# Fitting a nanobody to bacterial methylenetetrahydrofolate reductase

How can a protein grip a surface that mixes exposed backbone, greasy side chains and charges? Backbone groups need hydrogen-bond partners, nonpolar groups need a close fit, and charges are costly to strip of water. This site on bacterial methylenetetrahydrofolate reductase presents all of these to a 113-residue nanobody.

Target sequence: AAGMSYFITQPVYSKEKIKEVYEATKHLDIPLFIGIMPIASYNNSLFLHNEVPGIKMSEDVLNQFKAVKDDKEKTKELSLRLSKELIDTVHEYFNGLYLITPFQRIDYSLELAAYSKAITQNKEAIS

Starting nanobody: DVQLVESGGGLVQPGGSLRLSCAASESSFSDNNMAWYRQGPGEQRELVAVILSSGIPLYADSVKGRFTISRDNAKNMVYLLMSNLRPEDTAVYYCNRLPGEPWGQGTQVTVSS

Structure prediction before any mutation:
């Protein structure tokens, strides 16, 4: 197809990285989707922090996941809360969001999709 | 004066792989966001992949999962590893800053069925 290409970022885990991507790309006339992948477990957070170039977690985030590592429901609650904070920032700068499902945990992606849609609808109602 | 020299292109069969290299002569390389662009026959030049000065990559949806951009700031190099190549990836590939001008000669990639 001859349609316009879309760009997708590596998953972001801080507001500072979202702002960095914005500053680097704001002059480009391209559709850009910011990758959000919720952290599925403490082990997942360690892998991202230690093994994925360009991704670092704060000690506070790592400690929060460590504290709930044996409680799957609290882990999900933490992951979604952190992801929603990131989504808030994405919506300040970008129109596009790309949700990545961790380890086939589609329930995470469905909740975040609903959250993002609600933000977009509220902005349209207020504007 | 900044000079960007692309290399690594060639003829490859569909499904094959190539690694493109971009050598920069400028000492301020590590401060720049770098990108690979391509221009197919009769087409406009299009952005394919970006690597930010911090190392964060961005990919066009058409190449995500097949191409990998990377940089080596110590050597002033940018790379594009292309896997699972398709005939539609046939193009002259250019490396540049983002945004960037002027353009170099590029390196031809031909994916022949």
């Amino acid at each position: 197809a001859a349609g316009m290409s879309y760009f997708i970022t590596q998953p972001v885990y801080s507001k500072e990285k979202i702002k960095e991507v914005y500053e680097a790309t704001k002059h480009l006339d391209i559709p850009l989707f910011i990758g959000i992948m919720p952290i599925a477990s403490y082990n997942n957070s360690l892998f991202l922090h230690n093994e994925v170039p360009g991704i670092k977690m704060s000690e506070d985030v790592l400690n929060q996941f460590k504290a709930v590592k044996d409680d799957k429901e609290k882990t999900k609650e933490l992951s979604l809360r952190l992801s929603k904070e990131l989504i808030d920032t994405v919506h300040e700068y970008f129109n596009g969001l790309y949700l990545i499902t961790p380890f086939q945990r589609i329930d995470y992606s469905l909740e975040l999709a609903a959250y993002s849609k609600a933000i977009t609808q509220n902005k349209e109602a207020i504007s | 004066d900044v000079q960007l020299v692309e290399s690594g292109g060639g003829l490859v069969q569909p499904g094959g792989s190539l690694r493109l290299s971009c050598a920069a002569s400028e000492s301020s390389f590590s401060d720049n966001n770098m990108a690979w662009y391509r221009q197919g026959p009769g087409e406009q030049r299009e952005l394919v992949a970006v690597i930010l000065s911090s190392g964060i990559p961005l990919y066009a949806d058409s190449v995500k999962g097949r191409f990998t951009i990377s940089r080596d700031n110590a050597k002033n190099m940018v790379y594009l590893l292309m896997s699972n190549l398709r005939p539609e990836d046939t193009a002259v590939y250019y490396c540049n800053r983002l945004p960037g001008e002027p353009w170099g000669q590029g390196t031809q990639v031909t994916v022949s069925s």

Numbering is sequential along each chain, with no antibody scheme applied. Structures and effects on binding are all computed, and none has been tested experimentally.

Initially, the nanobody's CDR2 loop and neighboring framework pair backbone to backbone with target Tyr6, Ile8 and Gln10, while CDR2 also meets the helix bearing Lys17, Glu20 and Val21. Every mutation is in the nanobody. Each mutant is made from, and compared with, the best design so far, called the baseline.

## 1. p.Leu58Arg

True or false: compared with the baseline, p.Leu58Arg changes binding very little.

Prediction: False; binding deteriorates. Leu58, in CDR2, rests against target Thr9. With arginine there is no reliable pose, possibly because a long, charged side chain suits this largely nonpolar spot poorly.

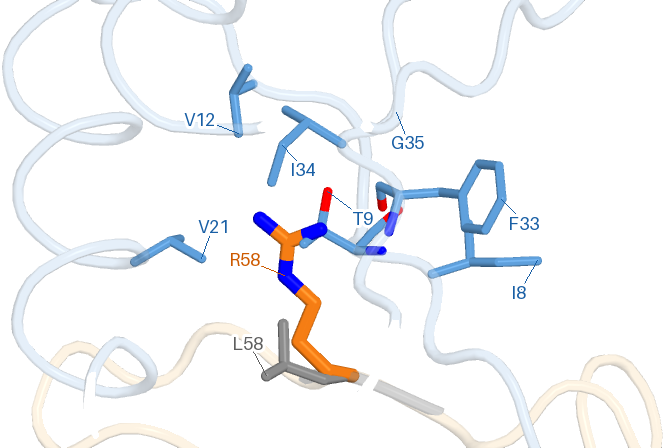
p.Leu58Arg overlaid on the earlier pose near target Ile8, Thr9 and Val21, with the old side chain gray, the new one orange and target residues blue. In every panel, a dashed line is a polar contact in that particular model; the discussion ignores those that don't recur across predictions.

## 2. p.Leu58Ile

Is p.Leu58Ile an upgrade or a downgrade?

Prediction: A large upgrade, and the new baseline. Isoleucine keeps the contact with target Thr9 and also reaches Phe7. It has leucine's size but branches closer to the backbone, a shape that favors strands and apparently fits this one better.

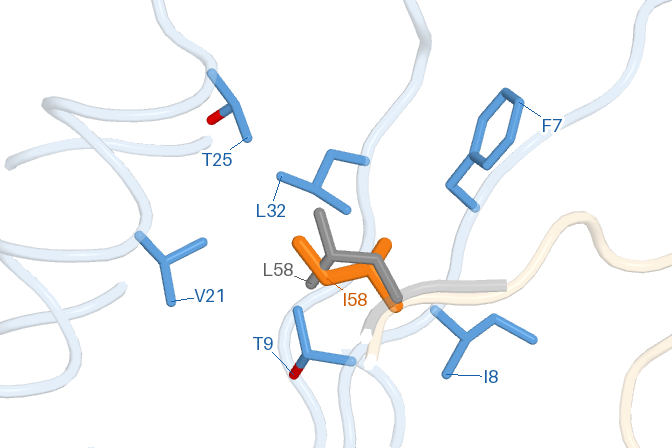
p.Leu58Ile with target Phe7, Thr9 and Leu32.

## 3. p.Leu98Tyr

Pick the word for binding with p.Leu98Tyr: stronger or weaker?

Prediction: Much weaker. Leu98, in CDR3, lies against target Leu28, and so does tyrosine. The contacts leave the drop unexplained, though a rigid ring may fit less comfortably.

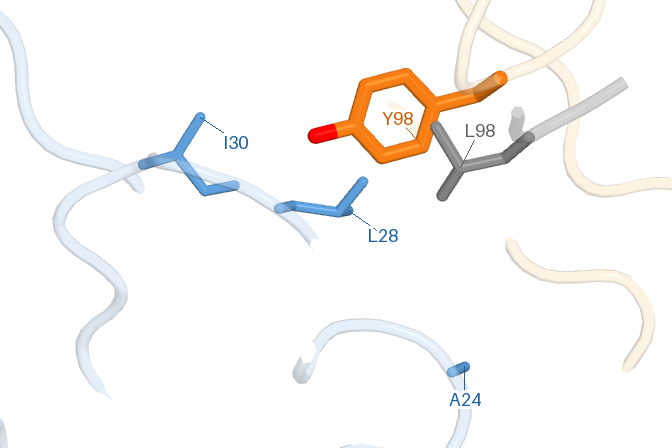
p.Leu98Tyr with target Ala24, Leu28 and Ile30.

## 4. p.Ser54Glu

True or false: p.Ser54Glu leaves binding nearly unchanged.

Prediction: False; binding deteriorates sharply. Ser54, in CDR2, hydrogen-bonds to target Glu20. Glutamate yields no dependable pose, plausibly because it replaces a hydrogen-bond donor with a negative charge that repels Glu20.

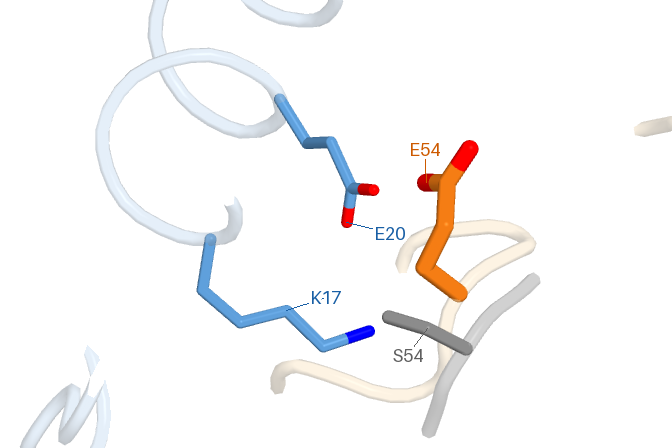
p.Ser54Glu with target Lys17 and Glu20.

## 5. p.Ile58Thr

Does p.Ile58Thr upgrade or downgrade binding?

Prediction: A large downgrade. Ile58 sits against target Phe7 and Thr9, whereas the threonine mutant cannot be placed with confidence. Threonine is also branched near the backbone but is smaller and polar, so branching alone seems insufficient.

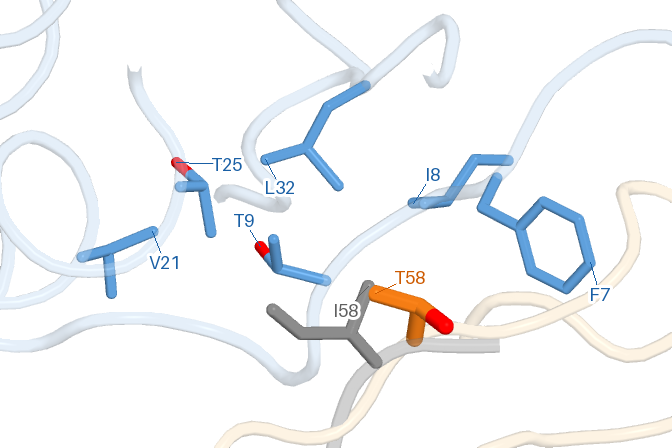
p.Ile58Thr with target Phe7, Thr9 and Leu32.

## 6. p.Ser54Thr and p.Ile56Val

Is binding stronger or weaker with p.Ser54Thr and p.Ile56Val together?

Prediction: Neither; about equal, so the baseline stays. Thr54 touches target Glu20 without serine's hydrogen bond. Val56, also in CDR2, preserves isoleucine's contacts with target Lys17 and Val21. Meanwhile, nanobody Asn33 gains a hydrogen bond to the backbone of target Ala24. Gains may offset losses, but the mutations cannot be judged separately.

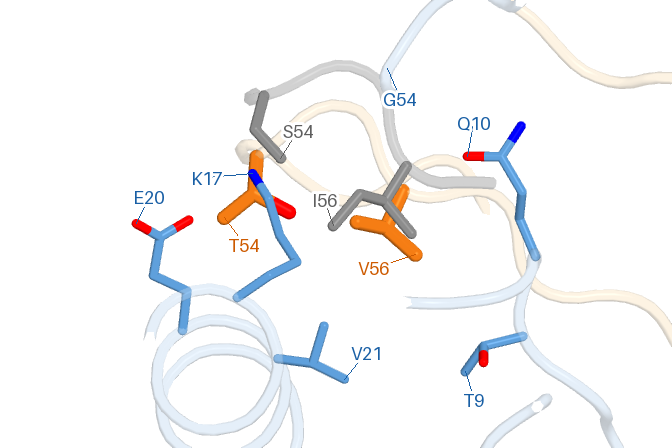
p.Ser54Thr and p.Ile56Val with target Lys17, Glu20 and Val21.

## 7. p.Ser54Phe and p.Ile58Ser

True or false: combining p.Ser54Phe and p.Ile58Ser makes little difference to binding.

Prediction: False; binding falls steeply. No trustworthy pose emerges. Phenylalanine cannot supply serine's hydroxyl to target Glu20, and serine lacks the hydrocarbon that Ile58 lays against Phe7 and Thr9. Either change could be responsible.

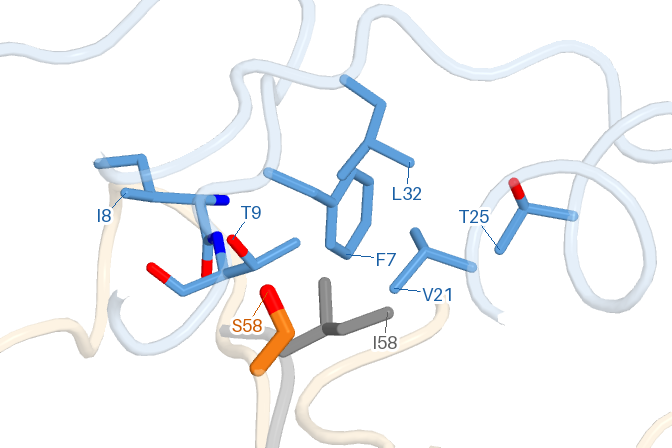
p.Ile58Ser overlaid on the earlier pose near target Phe7, Thr9 and Leu32.

## 8. p.Leu52Arg

For binding, is p.Leu52Arg a step up or down?

Prediction: A long step down. Leu52, in CDR2, nestles against Glu20, Val21 and Ala24 on the target helix. Arginine might in principle pair with Glu20, yet the pose becomes uncertain, suggesting that compact nonpolar packing matters more here.

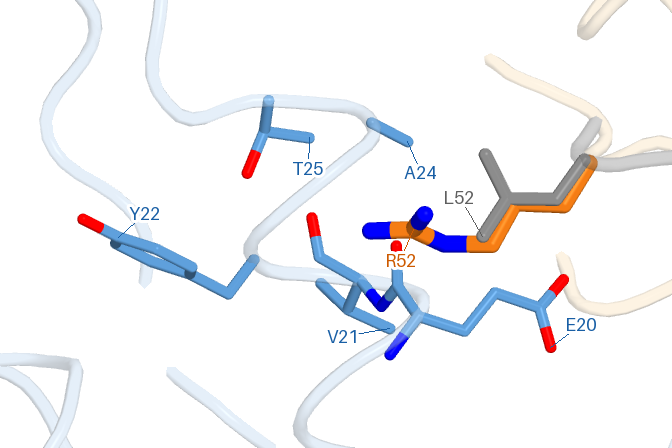
p.Leu52Arg overlaid on the earlier pose near target Glu20, Val21 and Ala24.

## 9. p.Asn33Arg

Stronger or weaker: which describes binding with p.Asn33Arg?

Prediction: Much weaker. Asn33, in CDR1, only grazes target Ala24. Arginine hydrogen-bonds to that residue's backbone and reaches Leu28, while framework Leu47 gains target Ile30. However, nanobody Leu98 loses Leu28, so the newcomer may be displacing a more useful nonpolar contact.

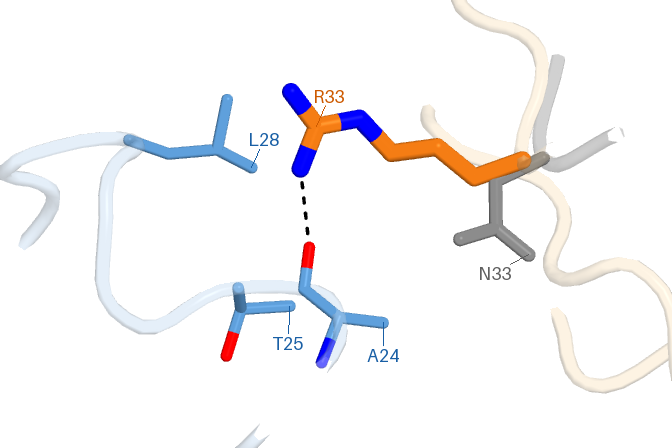
p.Asn33Arg with target Ala24, Thr25 and Leu28.

## 10. p.Ser53His and p.Tyr59Met

True or false: p.Ser53His with p.Tyr59Met hardly alters binding.

Prediction: False; binding improves, and both CDR2 mutations enter the baseline. Ser53 scarcely reaches target Glu20, but the longer histidine leans against it and forms a hydrogen bond. Met59 retains tyrosine's backbone pairing with target Ile8, and nanobody Leu47 picks up Ile30. The histidine bond is an appealing explanation, but the credit belongs to the pair.

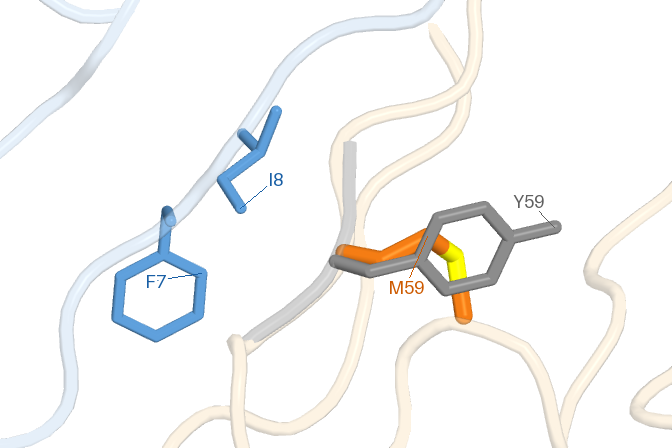
p.Tyr59Met with target Phe7 and Ile8.

## 11. p.Ser54Ala

Is the p.Ser54Ala mutant an upgrade or a downgrade?

Prediction: A large downgrade. In this baseline, Ser54 bonds to target Glu20 through both side chain and backbone. Alanine loses these bonds and merely brushes Lys17 and Glu20. Nanobody Leu52 also loses Glu20, and Ile56 loses Val21, so the hydroxyl may help seat the surrounding loop.

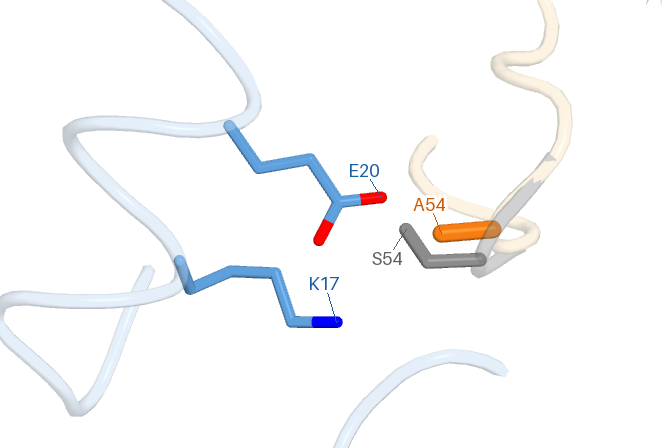
p.Ser54Ala with target Lys17 and Glu20.

## 12. p.Ser54Arg

Does p.Ser54Arg make binding stronger or weaker?

Prediction: Weaker. Serine's bonds to target Glu20 disappear, and arginine only skims Lys17, Glu20 and Gly54 of the target. Nanobody Ile56 gains Gln10, but His53 loses its bond to Glu20, Leu52 loses Ala24, and Leu47 loses Ile30. An opposite charge seems a poor substitute for a short side chain that fits.

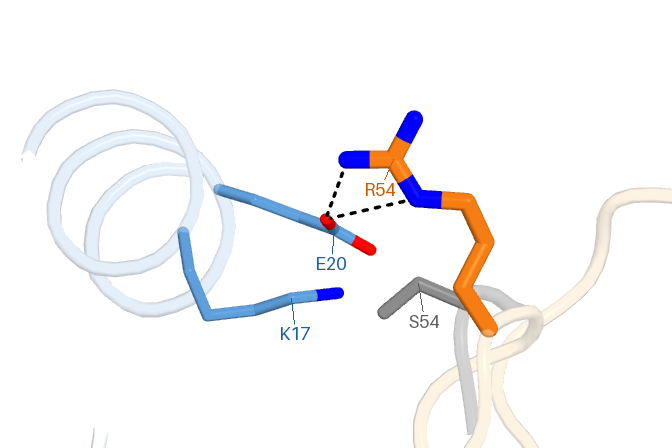
p.Ser54Arg with target Lys17 and Glu20.

## 13. p.Ile58Lys

True or false: binding is much the same with p.Ile58Lys.

Prediction: False; it deteriorates greatly. Isoleucine's packing against target Phe7 and Thr9 gives way to an uncertain pose. Despite its hydrocarbon stem, lysine probably brings charge into a place sheltered from water.

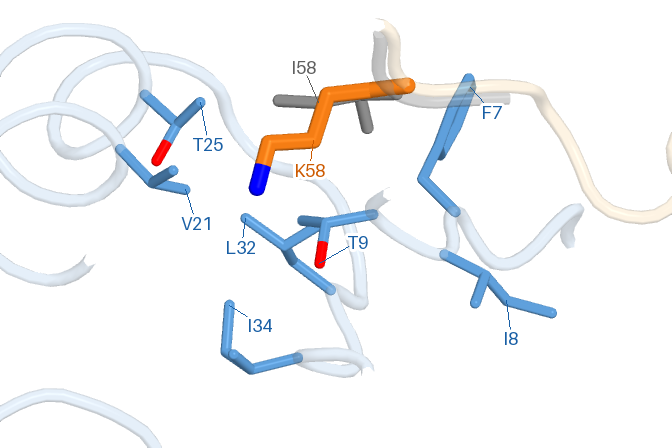
p.Ile58Lys overlaid on the earlier pose near target Phe7, Thr9, Leu32 and Ile34.

## 14. p.Leu52Tyr and p.Ile58Thr

Upgrade or downgrade: what do p.Leu52Tyr and p.Ile58Thr deliver together?

Prediction: A severe downgrade. Leu52 and Ile58 normally cover the target's helix and strand respectively, and this mutant has no convincing pose. Threonine alone is already damaging in mutant 5, so tyrosine's own effect remains unknown.

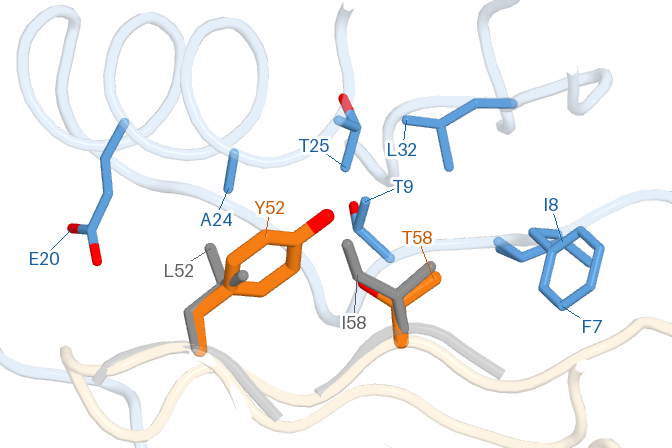
p.Leu52Tyr and p.Ile58Thr overlaid on the earlier pose near target Phe7, Thr9, Glu20 and Ala24.

## 15. p.Leu98Trp

Choose the word for binding with p.Leu98Trp: stronger or weaker?

Prediction: Weaker. Tryptophan keeps leucine's contact with target Leu28 and adds Ile30, while nanobody Pro99 also reaches Leu28. But Leu47 loses Ile30. As with tyrosine, an aromatic ring appears to fit less well than leucine, even with added contacts.

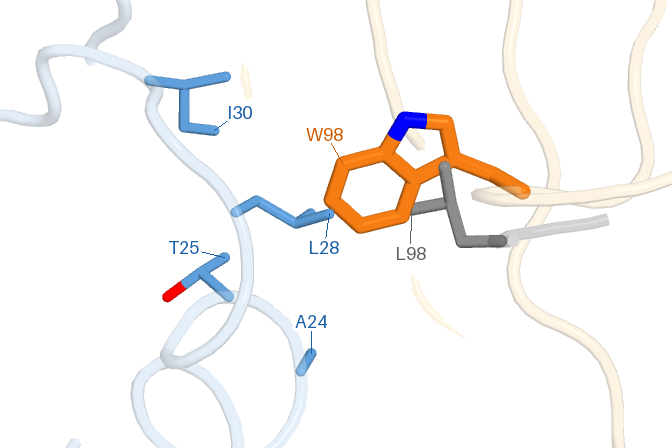
p.Leu98Trp with target Leu28 and Ile30.

## 16. p.Ile58Asn

True or false: p.Ile58Asn has little effect on binding.

Prediction: False; binding drops heavily. Where isoleucine covers target Phe7 and Thr9, asparagine gives no credible pose. Its amide is neutral, which suggests that polarity is unwelcome here even without charge.

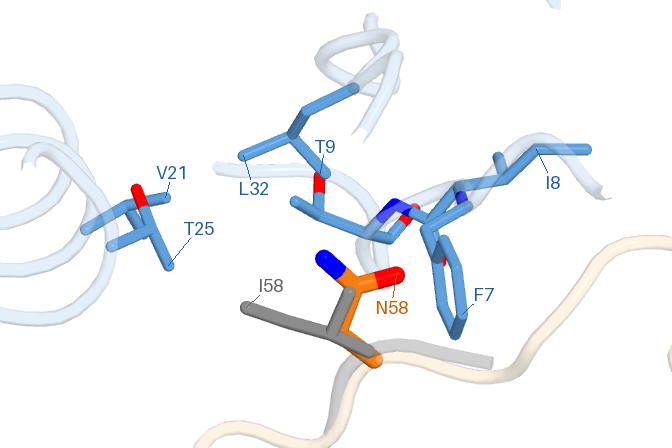
p.Ile58Asn overlaid on the earlier pose near target Phe7, Thr9 and Leu32.

## 17. p.Ile58Leu and p.Met59Tyr

Are p.Ile58Leu and p.Met59Tyr jointly an upgrade or a downgrade?

Prediction: A large downgrade. Both restore starting residues. Leu58 holds target Thr9 but loses Phe7, Tyr59 keeps the backbone pairing with Ile8, and nanobody Leu47 loses Ile30. This agrees with isoleucine's advantage in mutant 2, although position 59 may contribute.

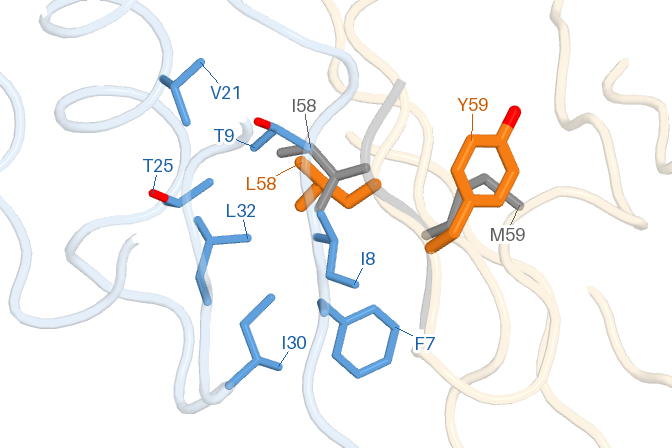
p.Ile58Leu and p.Met59Tyr with target Phe7, Ile8, Thr9 and Ile30.

## 18. p.Pro57Tyr

With p.Pro57Tyr, is binding stronger or weaker?

Prediction: Stronger, and this becomes the baseline. Pro57, in CDR2, touches target Gln10 and pairs with its backbone. Tyrosine keeps these interactions and adds a hydrogen bond from its own backbone to Gln10. Proline lacks a backbone NH, so supplying one may matter more than adding the ring. Nanobody Ile58 also gains target Leu32, while Ile56 loses Val21.

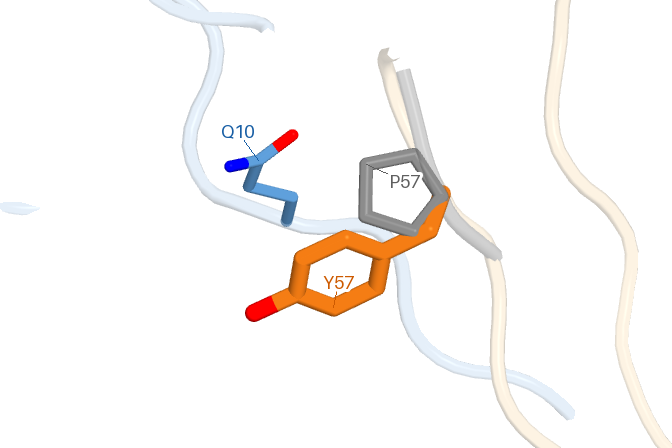
p.Pro57Tyr with target Gln10.

## 19. p.Asn33Leu

True or false: p.Asn33Leu barely shifts binding from the baseline.

Prediction: False; binding deteriorates. Leucine turns asparagine's glancing touch on target Ala24 into packing, and nanobody Ile56 regains Val21. However, His53 loses its hold on Glu20, and Tyr57 loses its added bond to Gln10. A better local contact seems to unsettle CDR2.

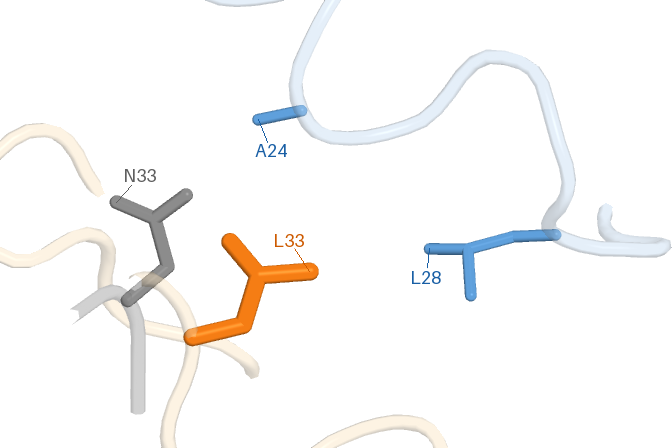
p.Asn33Leu with target Ala24 and Leu28.

## What the target wants

The best design is mutant 18, carrying p.Ser53His, p.Pro57Tyr, p.Leu58Ile and p.Tyr59Met. It is predicted to bind far better than the starting nanobody, with a confidently modeled interface.

Final nanobody: DVQLVESGGGLVQPGGSLRLSCAASESSFSDNNMAWYRQGPGEQRELVAVILHSGIYIMADSVKGRFTISRDNAKNMVYLLMSNLRPEDTAVYYCNRLPGEPWGQGTQVTVSS

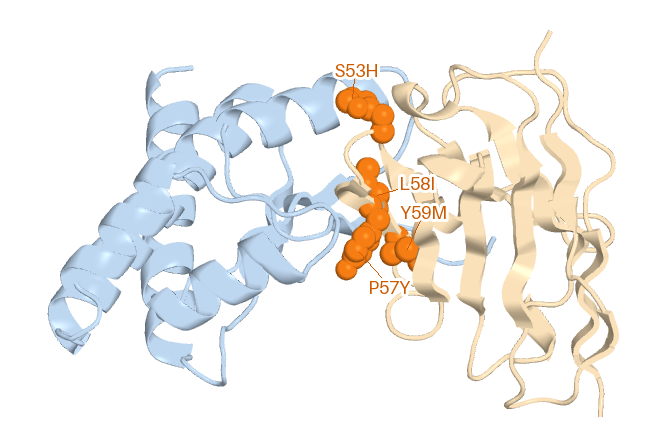
The final complex, with the target pale blue, the nanobody pale orange and side chains that differ from the start shown as orange spheres.

Along the target's strand, the predictions favor backbone pairing from nanobody Tyr57, Met59 and Asp61 to Gln10, Ile8 and Tyr6, with tyrosine preferred over proline at 57. Position 58 needs a well-shaped nonpolar side chain: isoleucine, lying against target Phe7, Thr9 and Leu32, does best among those tried. Framework Leu47, Ala60 and Lys64 add packing around target Phe7, Ile8 and Ile30, though their own replacements are untested.

On the helix side, the predictions favor leucine at 52 against target Glu20, Val21 and Ala24, and leucine at 98 against Leu28. Target Glu20 is well served by nanobody His53, introduced alongside Met59, and by a small hydroxyl-bearing residue at 54. Serine is the supported choice there, while threonine holds level in combination with Val56 despite losing the hydrogen bond.

The predictions discourage polar or charged residues at 58, arginine at 52, alanine or long charged side chains at 54, tyrosine or tryptophan at 98, and arginine or leucine at 33. A new contact is best judged together with the contacts it costs elsewhere.